# A minibinder for a Saprospiraceae DUF4136 domain

A lone phenylalanine sits among the polar and aliphatic side chains of a mostly helical site on the target, a DUF4136 domain-containing protein from a Saprospiraceae bacterium. The sequence used may represent just one domain.

Target: MKYFGFIVLFLFSFSCKTQQLPPDQYKDAQISFGSGGGFSGEYHEYTLLDDGRLFQKNRDGQSYTFLKKLNTSTTTQLFQNIKTFGIDSYKYNEPQNLYYFLSYSTPNTTNKIVWSGQPENKLSTINSMYKLLVTHTKISTK

Starting binder: MSLAEFLAALKDLEINLGKFVQQIKDAKKEILEQTGGNPSEEDQALFASEKEFAQLYKNFEKQYDDIVEDYNQ

Structure prediction before any mutation:
Amino acid sequence: MKYFGFIVLFLFSFSCKTQQLPPDQYKDAQISFGSGGGFSGEYHEYTLLDDGRLFQKNRDGQSYTFLKKLNTSTTTQLFQNIKTFGIDSYKYNEPQNLYYFLSYSTPNTTNKIVWSGQPENKLSTINSMYKLLVTHTKISTK
Amino acid sequence: MSLAEFLAALKDLEINLGKFVQQIKDAKKEILEQTGGNPSEEDQALFASEKEFAQLYKNFEKQYDDIVEDYNQ
């Protein structure tokens, strides 16, 4: 049964490559977002990996807390929004007292957008994407 | 870029804009369930975005249809 041997070998090969790496070692695309500054001086950073895992970056700046795993459809749509709105290429870095950020990264490239206040035009779209991402950090899994 | 390629790209953008509106609607539903109908001010700003993008989606859909109609005349 030569075809049976190929199937078994194929399945075995798939099981060997699915190690779940943390955000700082991740080999595919990720979205980072959050806020900083303001009167409190608080900094909040979250990272969504394209495998659906959502993390909060801890105060030590070196470790992460796992929050939840989003379903594949939701994850795919959120990453598609990066392309739809050109978030991977739009250049804007204007922090004020209270600022927000949204970043798209691969192992080879990073684009980070930083804005404040009441954004207009393209930034209004980016701010809406930011708010949508933030809701996923607040919606509890059942 | 050919006319056919341009129209396909325009339709793709329309479809993805509609999907973005749906993502906001789904988040709004979850927020209202979790807050018992008491969304925060930040949540309400997201809700306002739904109306804005829903209108933008409808305007984009009409612009596409008008272009196709003009081509067929």

All structures and binding outcomes here were computed, not measured.

The binder had 73 residues and three helices; every residue numbered 74 or above belongs to the target. At the start, binder Phe20 lay against target Phe85, Asn81, Ser128, Met129 and Leu132. Further along helix 1, Gln23 hydrogen-bonded to Asn81 and Gln34 to the Ser140 backbone. Each trial was compared with the parent sequence, meaning the best design up to that point.

## Trial 1: Phe20→Trp + Val68→Ile

The predicted outcome of Phe20→Trp + Val68→Ile was a large loss of affinity. No reliable complex emerged. Val68 had no lasting target contact, whereas Phe20 was closely surrounded, so the bulkier indole was the likelier cause.

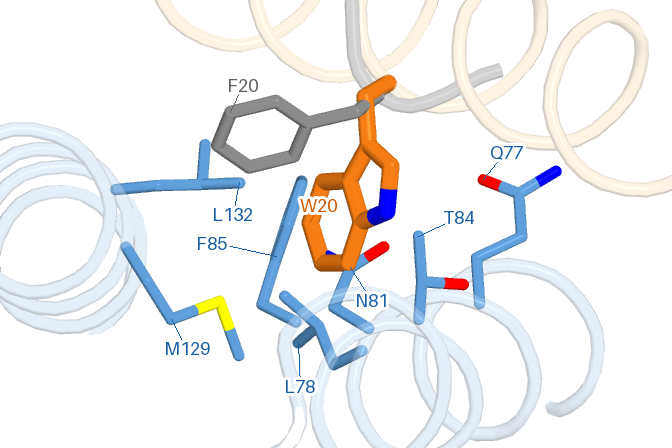
Phe20→Trp overlaid on the parent's pose near Asn81, Phe85, Met129 and Leu132, with the old side chain gray, the new one orange and target residues blue. The close-ups each come from a single predicted structure, whose polar contacts are dashed; the text follows the consensus of the predictions, so the two can differ.

## Trial 2: Lys51→Glu + Glu52→Asp

Following Lys51→Glu + Glu52→Asp, the binder was predicted to bind more strongly. Neither new helix 3 side chain held a target contact, although Glu52 had grazed Ser124. Leu46 gained packing on target Leu132, while Ser49 lost its hydrogen bond to Ser128. Any benefit seemed indirect, and the pair entered the parent sequence.

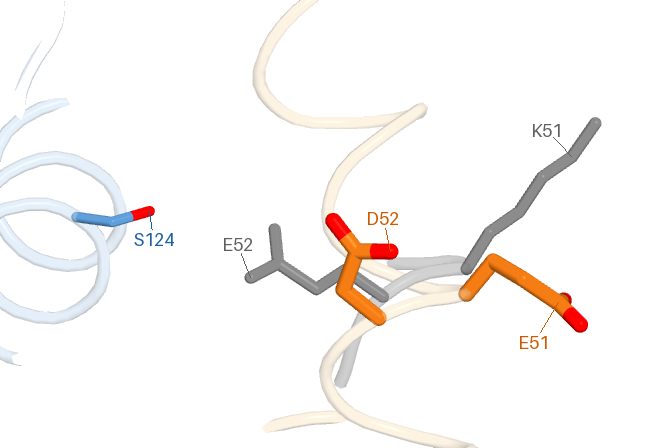
Glu52→Asp and Lys51→Glu, with target Ser124.

## Trial 3: Ala27→Thr + Asp43→Glu + Phe53→Asp

Introducing Ala27→Thr + Asp43→Glu + Phe53→Asp gave looser predicted binding. Thr27 met target Leu132 and Thr135 more fully than alanine had. However, Glu43 dropped the salt bridge to Lys138, Asp53 gave up the ring's packing on Thr125 and Ser128, and the binder shifted. Those losses probably outweighed the added contact.

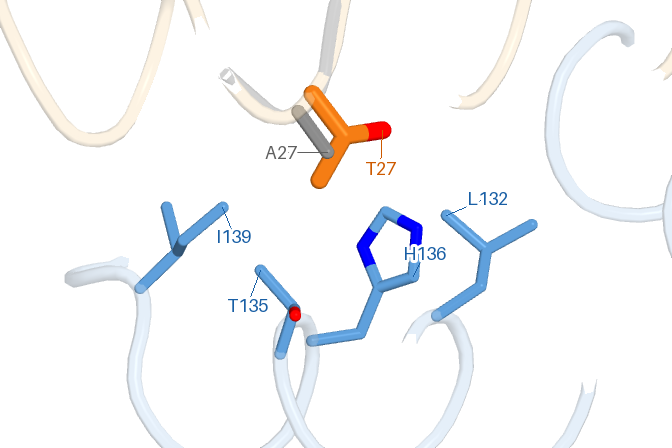
Ala27→Thr beside target Leu132, Thr135, His136 and Ile139.

## Trial 4: Leu7→Ile + Asp52→Glu

Relative to the parent sequence, Leu7→Ile + Asp52→Glu made a poorer binder in the prediction. Position 7 stayed off the interface. Glu52 formed a hydrogen bond to target Ser124, and the Ser49 bond to Ser128 returned, so the contacts did not explain the decline. Together with trial 2, this tentatively favored aspartate at 52.

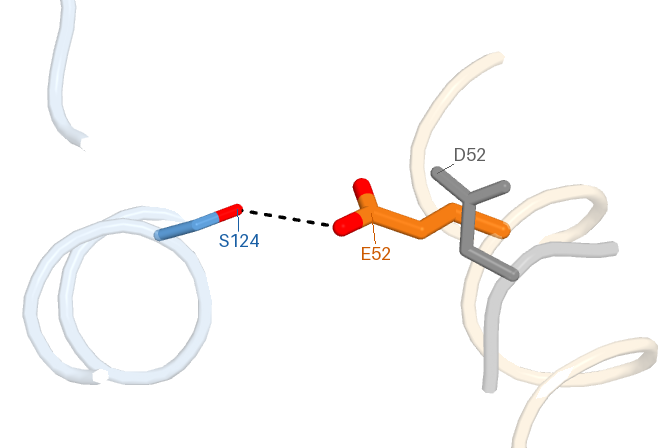
Asp52→Glu beside target Ser124.

## Trial 5: Gln23→Phe + Gln34→Val

The Gln23→Phe + Gln34→Val swaps sharply reduced predicted affinity. The binder could no longer be placed with confidence. Both glutamines had combined packing with hydrogen bonding, to target Asn81 and the Ser140 backbone respectively. Nonpolar side chains cannot make those bonds, a plausible cost at either position.

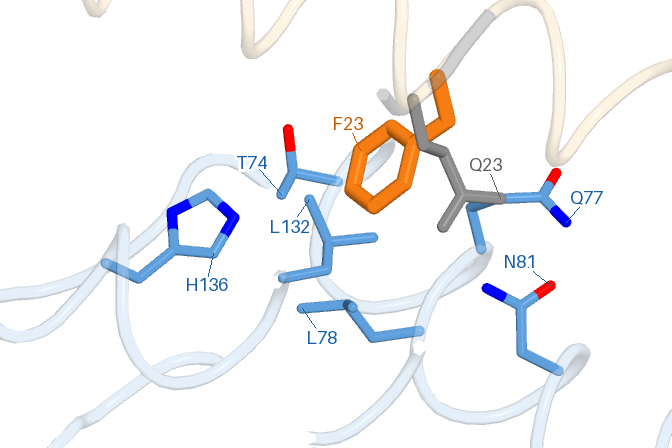
Gln23→Phe among target Thr74, Gln77, Leu78, Asn81, Leu132 and His136.

## Trial 6: Asn16→Gln + Ile31→Leu + Tyr71→Phe

Asn16→Gln + Ile31→Leu + Tyr71→Phe raised predicted affinity greatly. One methylene longer, Gln16 kept its packing on target Gln80 and Thr84 and reached Gln77 with a hydrogen bond. Leu31 touched Lys138 as well as Thr135, while position 71 remained outside the interface.

The pose moved: Lys19 met Gln77, and Gln23 gained Leu78 and a bond to the Thr74 backbone, though Leu17, Leu46 and Phe53 each lost a contact. Better seating of helix 1 may explain the gain. All three swaps were carried forward.

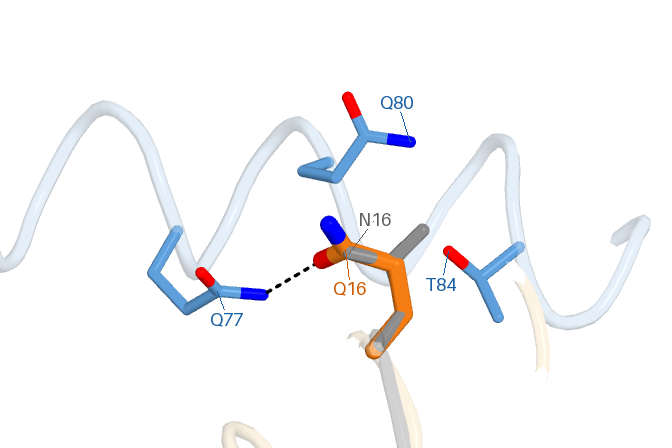
Asn16→Gln beside target Gln77, Gln80 and Thr84.

## Trial 7: Leu46→Glu + Gln55→Pro

For Leu46→Glu + Gln55→Pro, the prediction was a steep loss of affinity. Leu46, in helix 2, had rested on target Lys131, Val134 and Lys138; glutamate only brushed them despite its complementary charge. The patch apparently suited nonpolar packing, which lysine stems can offer. Pro55 made a backbone hydrogen bond to Ser124 but may have strained helix 3, and Gln16 lost its bond to Gln77.

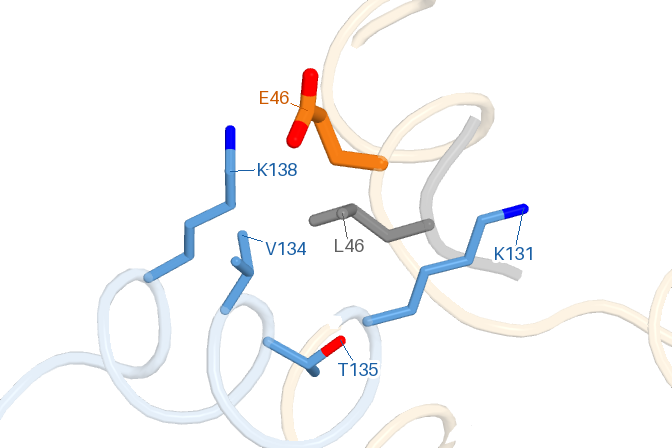
Leu46→Glu near target Lys131, Val134, Thr135 and Lys138.

## Trial 8: Ala27→Pro + Gln34→Arg + Leu46→Ile

After Ala27→Pro + Gln34→Arg + Leu46→Ile, the binder was expected to bind far more weakly. No dependable pose was found. Proline could have kinked helix 1 where Ala27 met target Thr135, and arginine may not have matched Gln34's bonds to Lys138 and Ser140. Isoleucine's share was unknown.

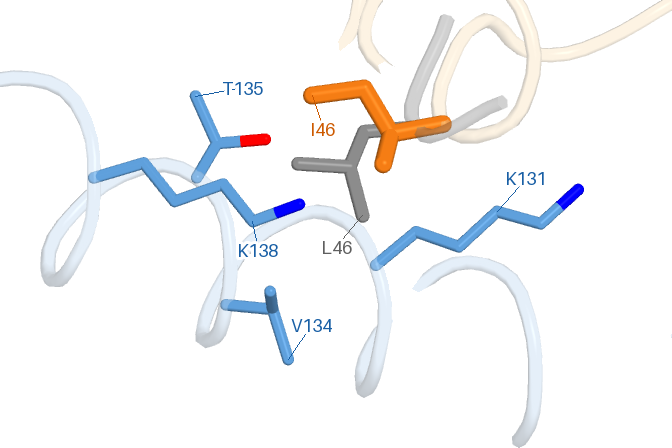
Leu46→Ile near target Lys131, Val134, Thr135 and Lys138.

## Trial 9: Lys19→Phe + Glu30→Trp + Leu31→Ile

With Lys19→Phe + Glu30→Trp + Leu31→Ile, modelled binding became much looser. Trp30 spread from target Ile139 onto Thr135, Lys138 and Ser140, but Phe19 left Gln77 and Ile31 kept only Thr135. The binder shifted, losing the bonds from Gln16 to Gln77 and from Gln23 to Thr74. Extra contact at one end of helix 1 seemingly came at the other end's expense.

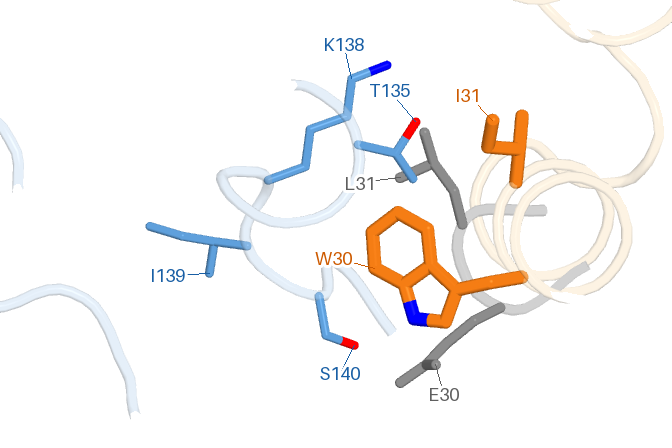
Glu30→Trp and Leu31→Ile beside target Thr135, Lys138, Ile139 and Ser140.

## Trial 10: Gln16→Leu + Leu46→Ile

Compared with the parent sequence, Gln16→Leu + Leu46→Ile gave a much poorer predicted binder. Leu16 retained only target Thr84, having no amide to offer Gln77, and β-branched Ile46 traded Lys131 for Thr135. Gln23 also let go of Thr74 and Leu78. Either swap could have unsettled the fit.

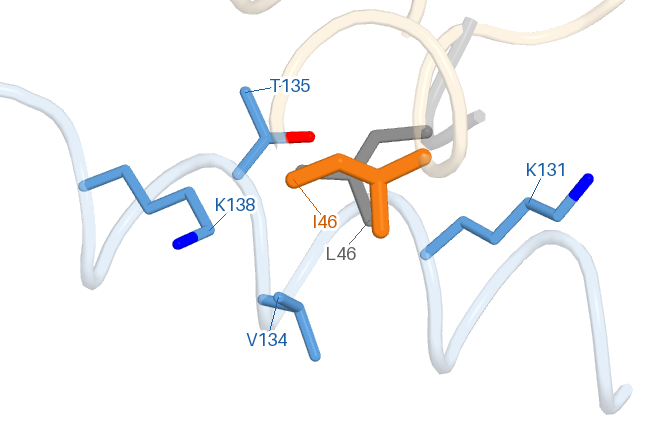
Leu46→Ile with target Lys131, Val134, Thr135 and Lys138.

## Trial 11: Phe6→Leu + Lys28→Gln

The Phe6→Leu + Lys28→Gln swaps enhanced predicted affinity. Neither helix 1 position had a persistent target contact before or after. Elsewhere, Leu17 gained Phe85, Ile24 gained Leu132 and Leu56 gained Ser128, while Leu31 and Gln34 each shed some packing. The helices may have settled better around the site's hydrophobic center. This variant became the parent sequence.

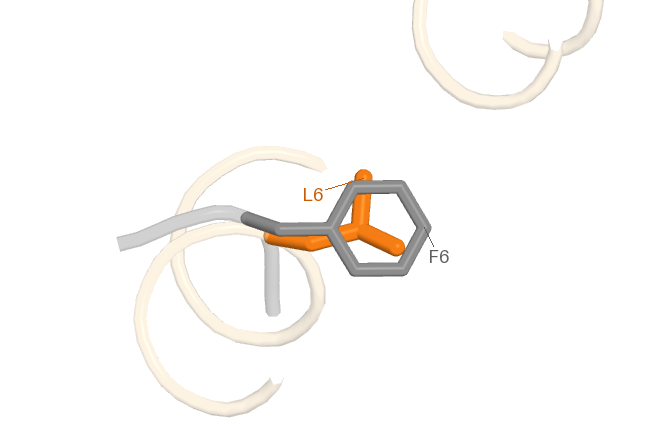
Phe6→Leu, with no target residue close enough to draw.

## Trial 12: Gln16→Lys + Asp52→Tyr

Gln16→Lys + Asp52→Tyr lowered predicted affinity substantially. Lys16 kept target Gln80 but lost Thr84 and the hydrogen bond to Gln77. Asp52 had only skimmed Lys131; Tyr52 lay against Ser128 and bonded to it, while Gln55 and Leu56 lost contacts nearby. A charge at 16 or crowding at 52 could have been responsible.

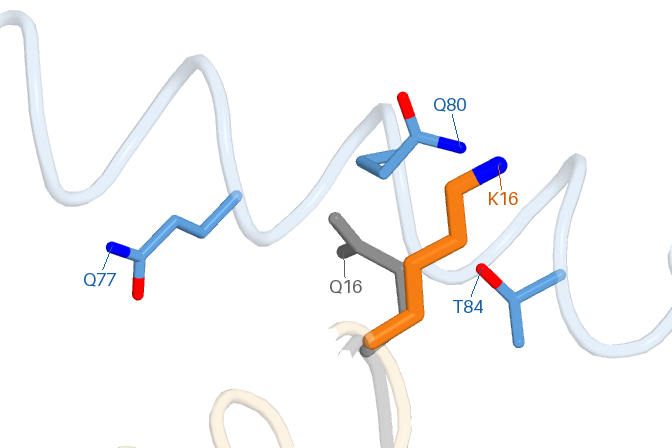
Gln16→Lys beside target Gln77, Gln80 and Thr84.

## Trial 13: Lys19→Leu + Phe20→Tyr

The predicted result of Lys19→Leu + Phe20→Tyr was essentially unchanged affinity. Leu19 still touched target Gln77, suggesting that an aliphatic chain sufficed there. Tyr20 kept most of the ring's neighbors and added hydrogen bonds to the Thr125 and Met129 backbones. Lost packing at Ile24, Leu31 and Leu56 may have offset these. The parent sequence stayed.

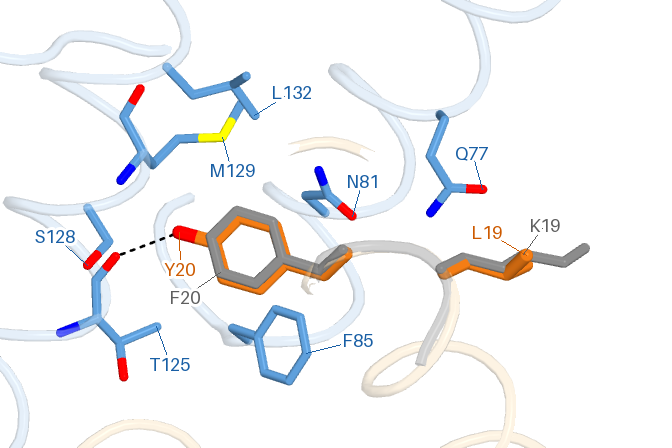
Phe20→Tyr and Lys19→Leu with target Gln77, Asn81, Phe85, Thr125, Met129 and Leu132.

## Trial 14: Phe20→Thr + Phe47→Asp

Following Phe20→Thr + Phe47→Asp, the binder was predicted to bind much more weakly. No convincing complex formed. Threonine was probably too small to fill the space among target Phe85, Met129 and Leu132. Phe47, in a loop, had scarcely reached Lys131, although replacing it could have affected the binder's own fold.

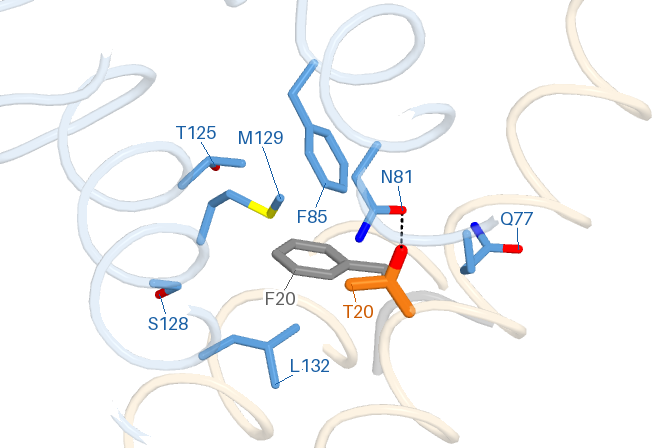
Phe20→Thr among target Asn81, Phe85, Ser128, Met129 and Leu132.

## Trial 15: Gln23→Arg + Leu46→Tyr + Asp52→Asn

Introducing Gln23→Arg + Leu46→Tyr + Asp52→Asn gave far looser predicted binding. The pose became uncertain. Gln23 had bonded to target Thr74 and Asn81 from between Gln77, Leu78 and Leu132, probably tight quarters for arginine. Tyrosine also added bulk to the Val134 patch, whereas position 52 had been peripheral.

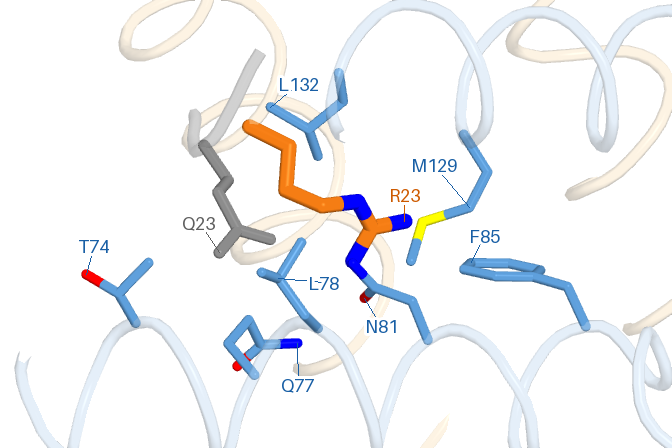
Gln23→Arg overlaid on the parent's pose near target Thr74, Gln77, Leu78, Asn81 and Leu132.

## Trial 16: Glu30→Arg + Leu56→Phe

Against the parent sequence, Glu30→Arg + Leu56→Phe was modelled as a far poorer binder. Glu30 had lain on target Ile139 and Thr141, while Arg30 merely grazed Thr135 and His136, perhaps disfavored by nearby Lys138. Phe56 held Thr125 but lost Ser128. Gln16, Leu17 and Lys19 also lost contacts, suggesting a widespread disturbance.

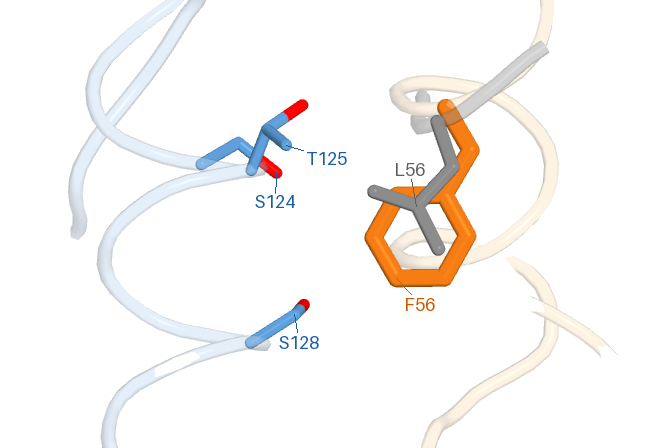
Leu56→Phe beside target Ser124, Thr125 and Ser128.

## Trial 17: Leu13→Phe + Gln16→Asn + Leu17→Phe

The Leu13→Phe + Gln16→Asn + Leu17→Phe swaps were roughly neutral for predicted affinity. Phe13 settled onto target Thr84 and Phe85, which leucine had hardly reached, and Phe17 maintained contact with Phe85. Asn16 kept Gln80 and Thr84 but lost the Gln77 bond. That bond was therefore dispensable here, perhaps because aromatic packing compensated. The swaps were not kept.

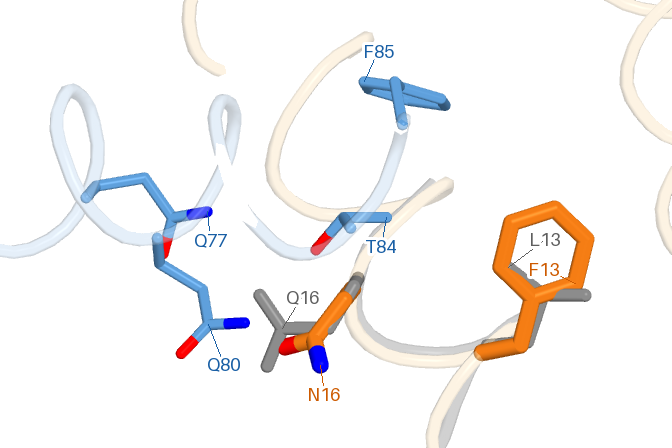
Gln16→Asn and Leu13→Phe beside target Gln77, Gln80, Thr84 and Phe85.

## Trial 18: Ala27→Leu + Leu46→Val + Phe47→Tyr

Ala27→Leu + Leu46→Val + Phe47→Tyr lowered predicted affinity. Leu27 reached beyond target Thr135 to Leu132, His136 and Ile139, yet neighboring Gln23 lost Thr74 and Leu78, as though the added bulk had propped the helix away. The shorter Val46 lost Lys131, which Tyr47 only brushed, as phenylalanine had.

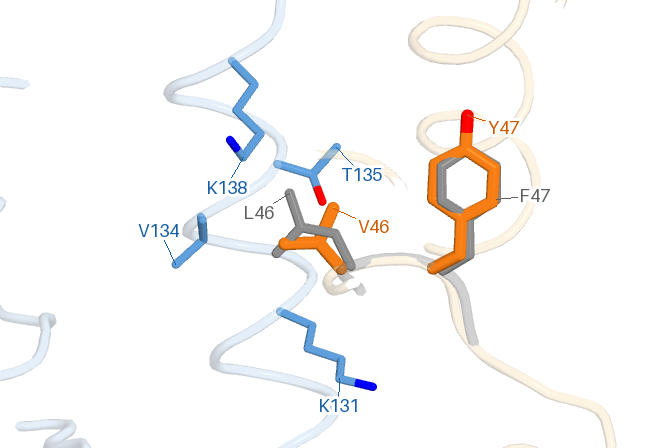
Leu46→Val and Phe47→Tyr near target Lys131, Val134, Thr135 and Lys138.

## Trial 19: Lys19→Leu + Gln34→Glu

For Lys19→Leu + Gln34→Glu, the prediction was little change in affinity. Leu19 again preserved the contact with target Gln77. Glu34 kept Ile139 and the Ser140 backbone bond but lost those to the Lys138 backbone and Ser140 side chain. Glutamine's shape and one accepted hydrogen bond apparently sufficed. The parent sequence was retained.

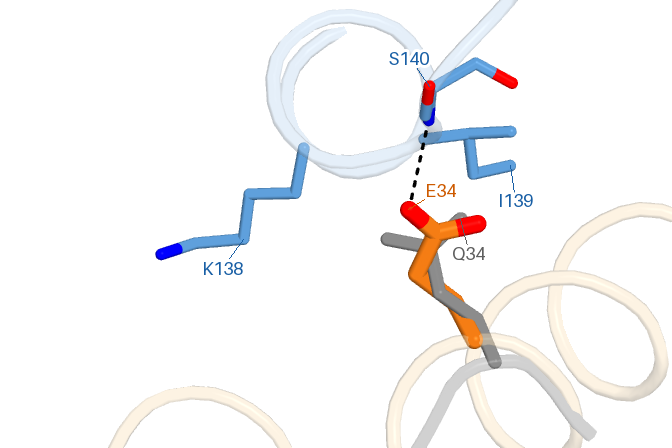
Gln34→Glu beside target Lys138, Ile139 and Ser140.

## The resulting design

The best design came from trial 11 and carried Phe6→Leu + Asn16→Gln + Lys28→Gln + Ile31→Leu + Lys51→Glu + Glu52→Asp + Tyr71→Phe. It was predicted to bind far better than the starting binder, with a confidently modelled interface.

Final binder: MSLAELLAALKDLEIQLGKFVQQIKDAQKELLEQTGGNPSEEDQALFASEEDFAQLYKNFEKQYDDIVEDFNQ

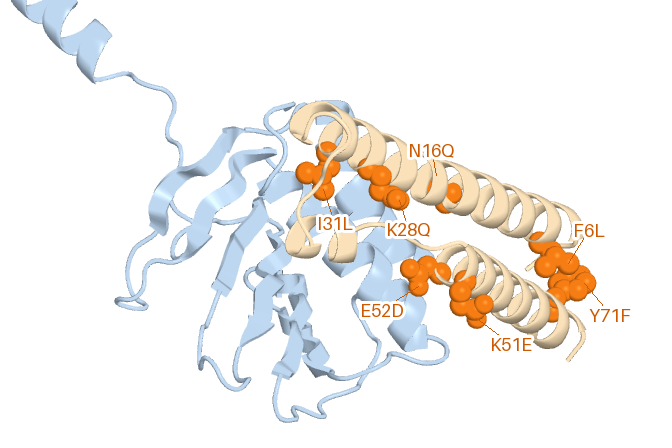
The final complex, with the target pale blue, the binder pale orange and side chains differing from the start as orange spheres.

## What the predictions favor

Most evidence came from combined swaps, so these preferences are inferences. Helix 1 carried much of the interface. At binder position 20, the predictions favored phenylalanine or tyrosine against target Phe85, Met129 and Leu132, flanked by nonpolar residues at 17 and 24. Around this center they favored a neutral amide at 16, glutamine at 23 for Thr74 and Asn81, and glutamine or glutamate at 34 for the Ser140 backbone. Lysine or leucine served at 19, with alanine at 27, glutamate at 30 and leucine at 31.

On helix 2, the favored design put leucine at 46 against Lys131, Val134 and Lys138, and acids at 42 and 43 in salt bridges with Lys138. On helix 3, Leu56 and the hydrogen-bonding Asn59 covered the Ser124 to Ser128 stretch.

The predictions argued against tryptophan or threonine at 20, proline within helices, bulk at 27, arginine at 23, 30 or 34, and each replacement tried for Leu46. New contacts tended not to help when Gln23 lost its hold.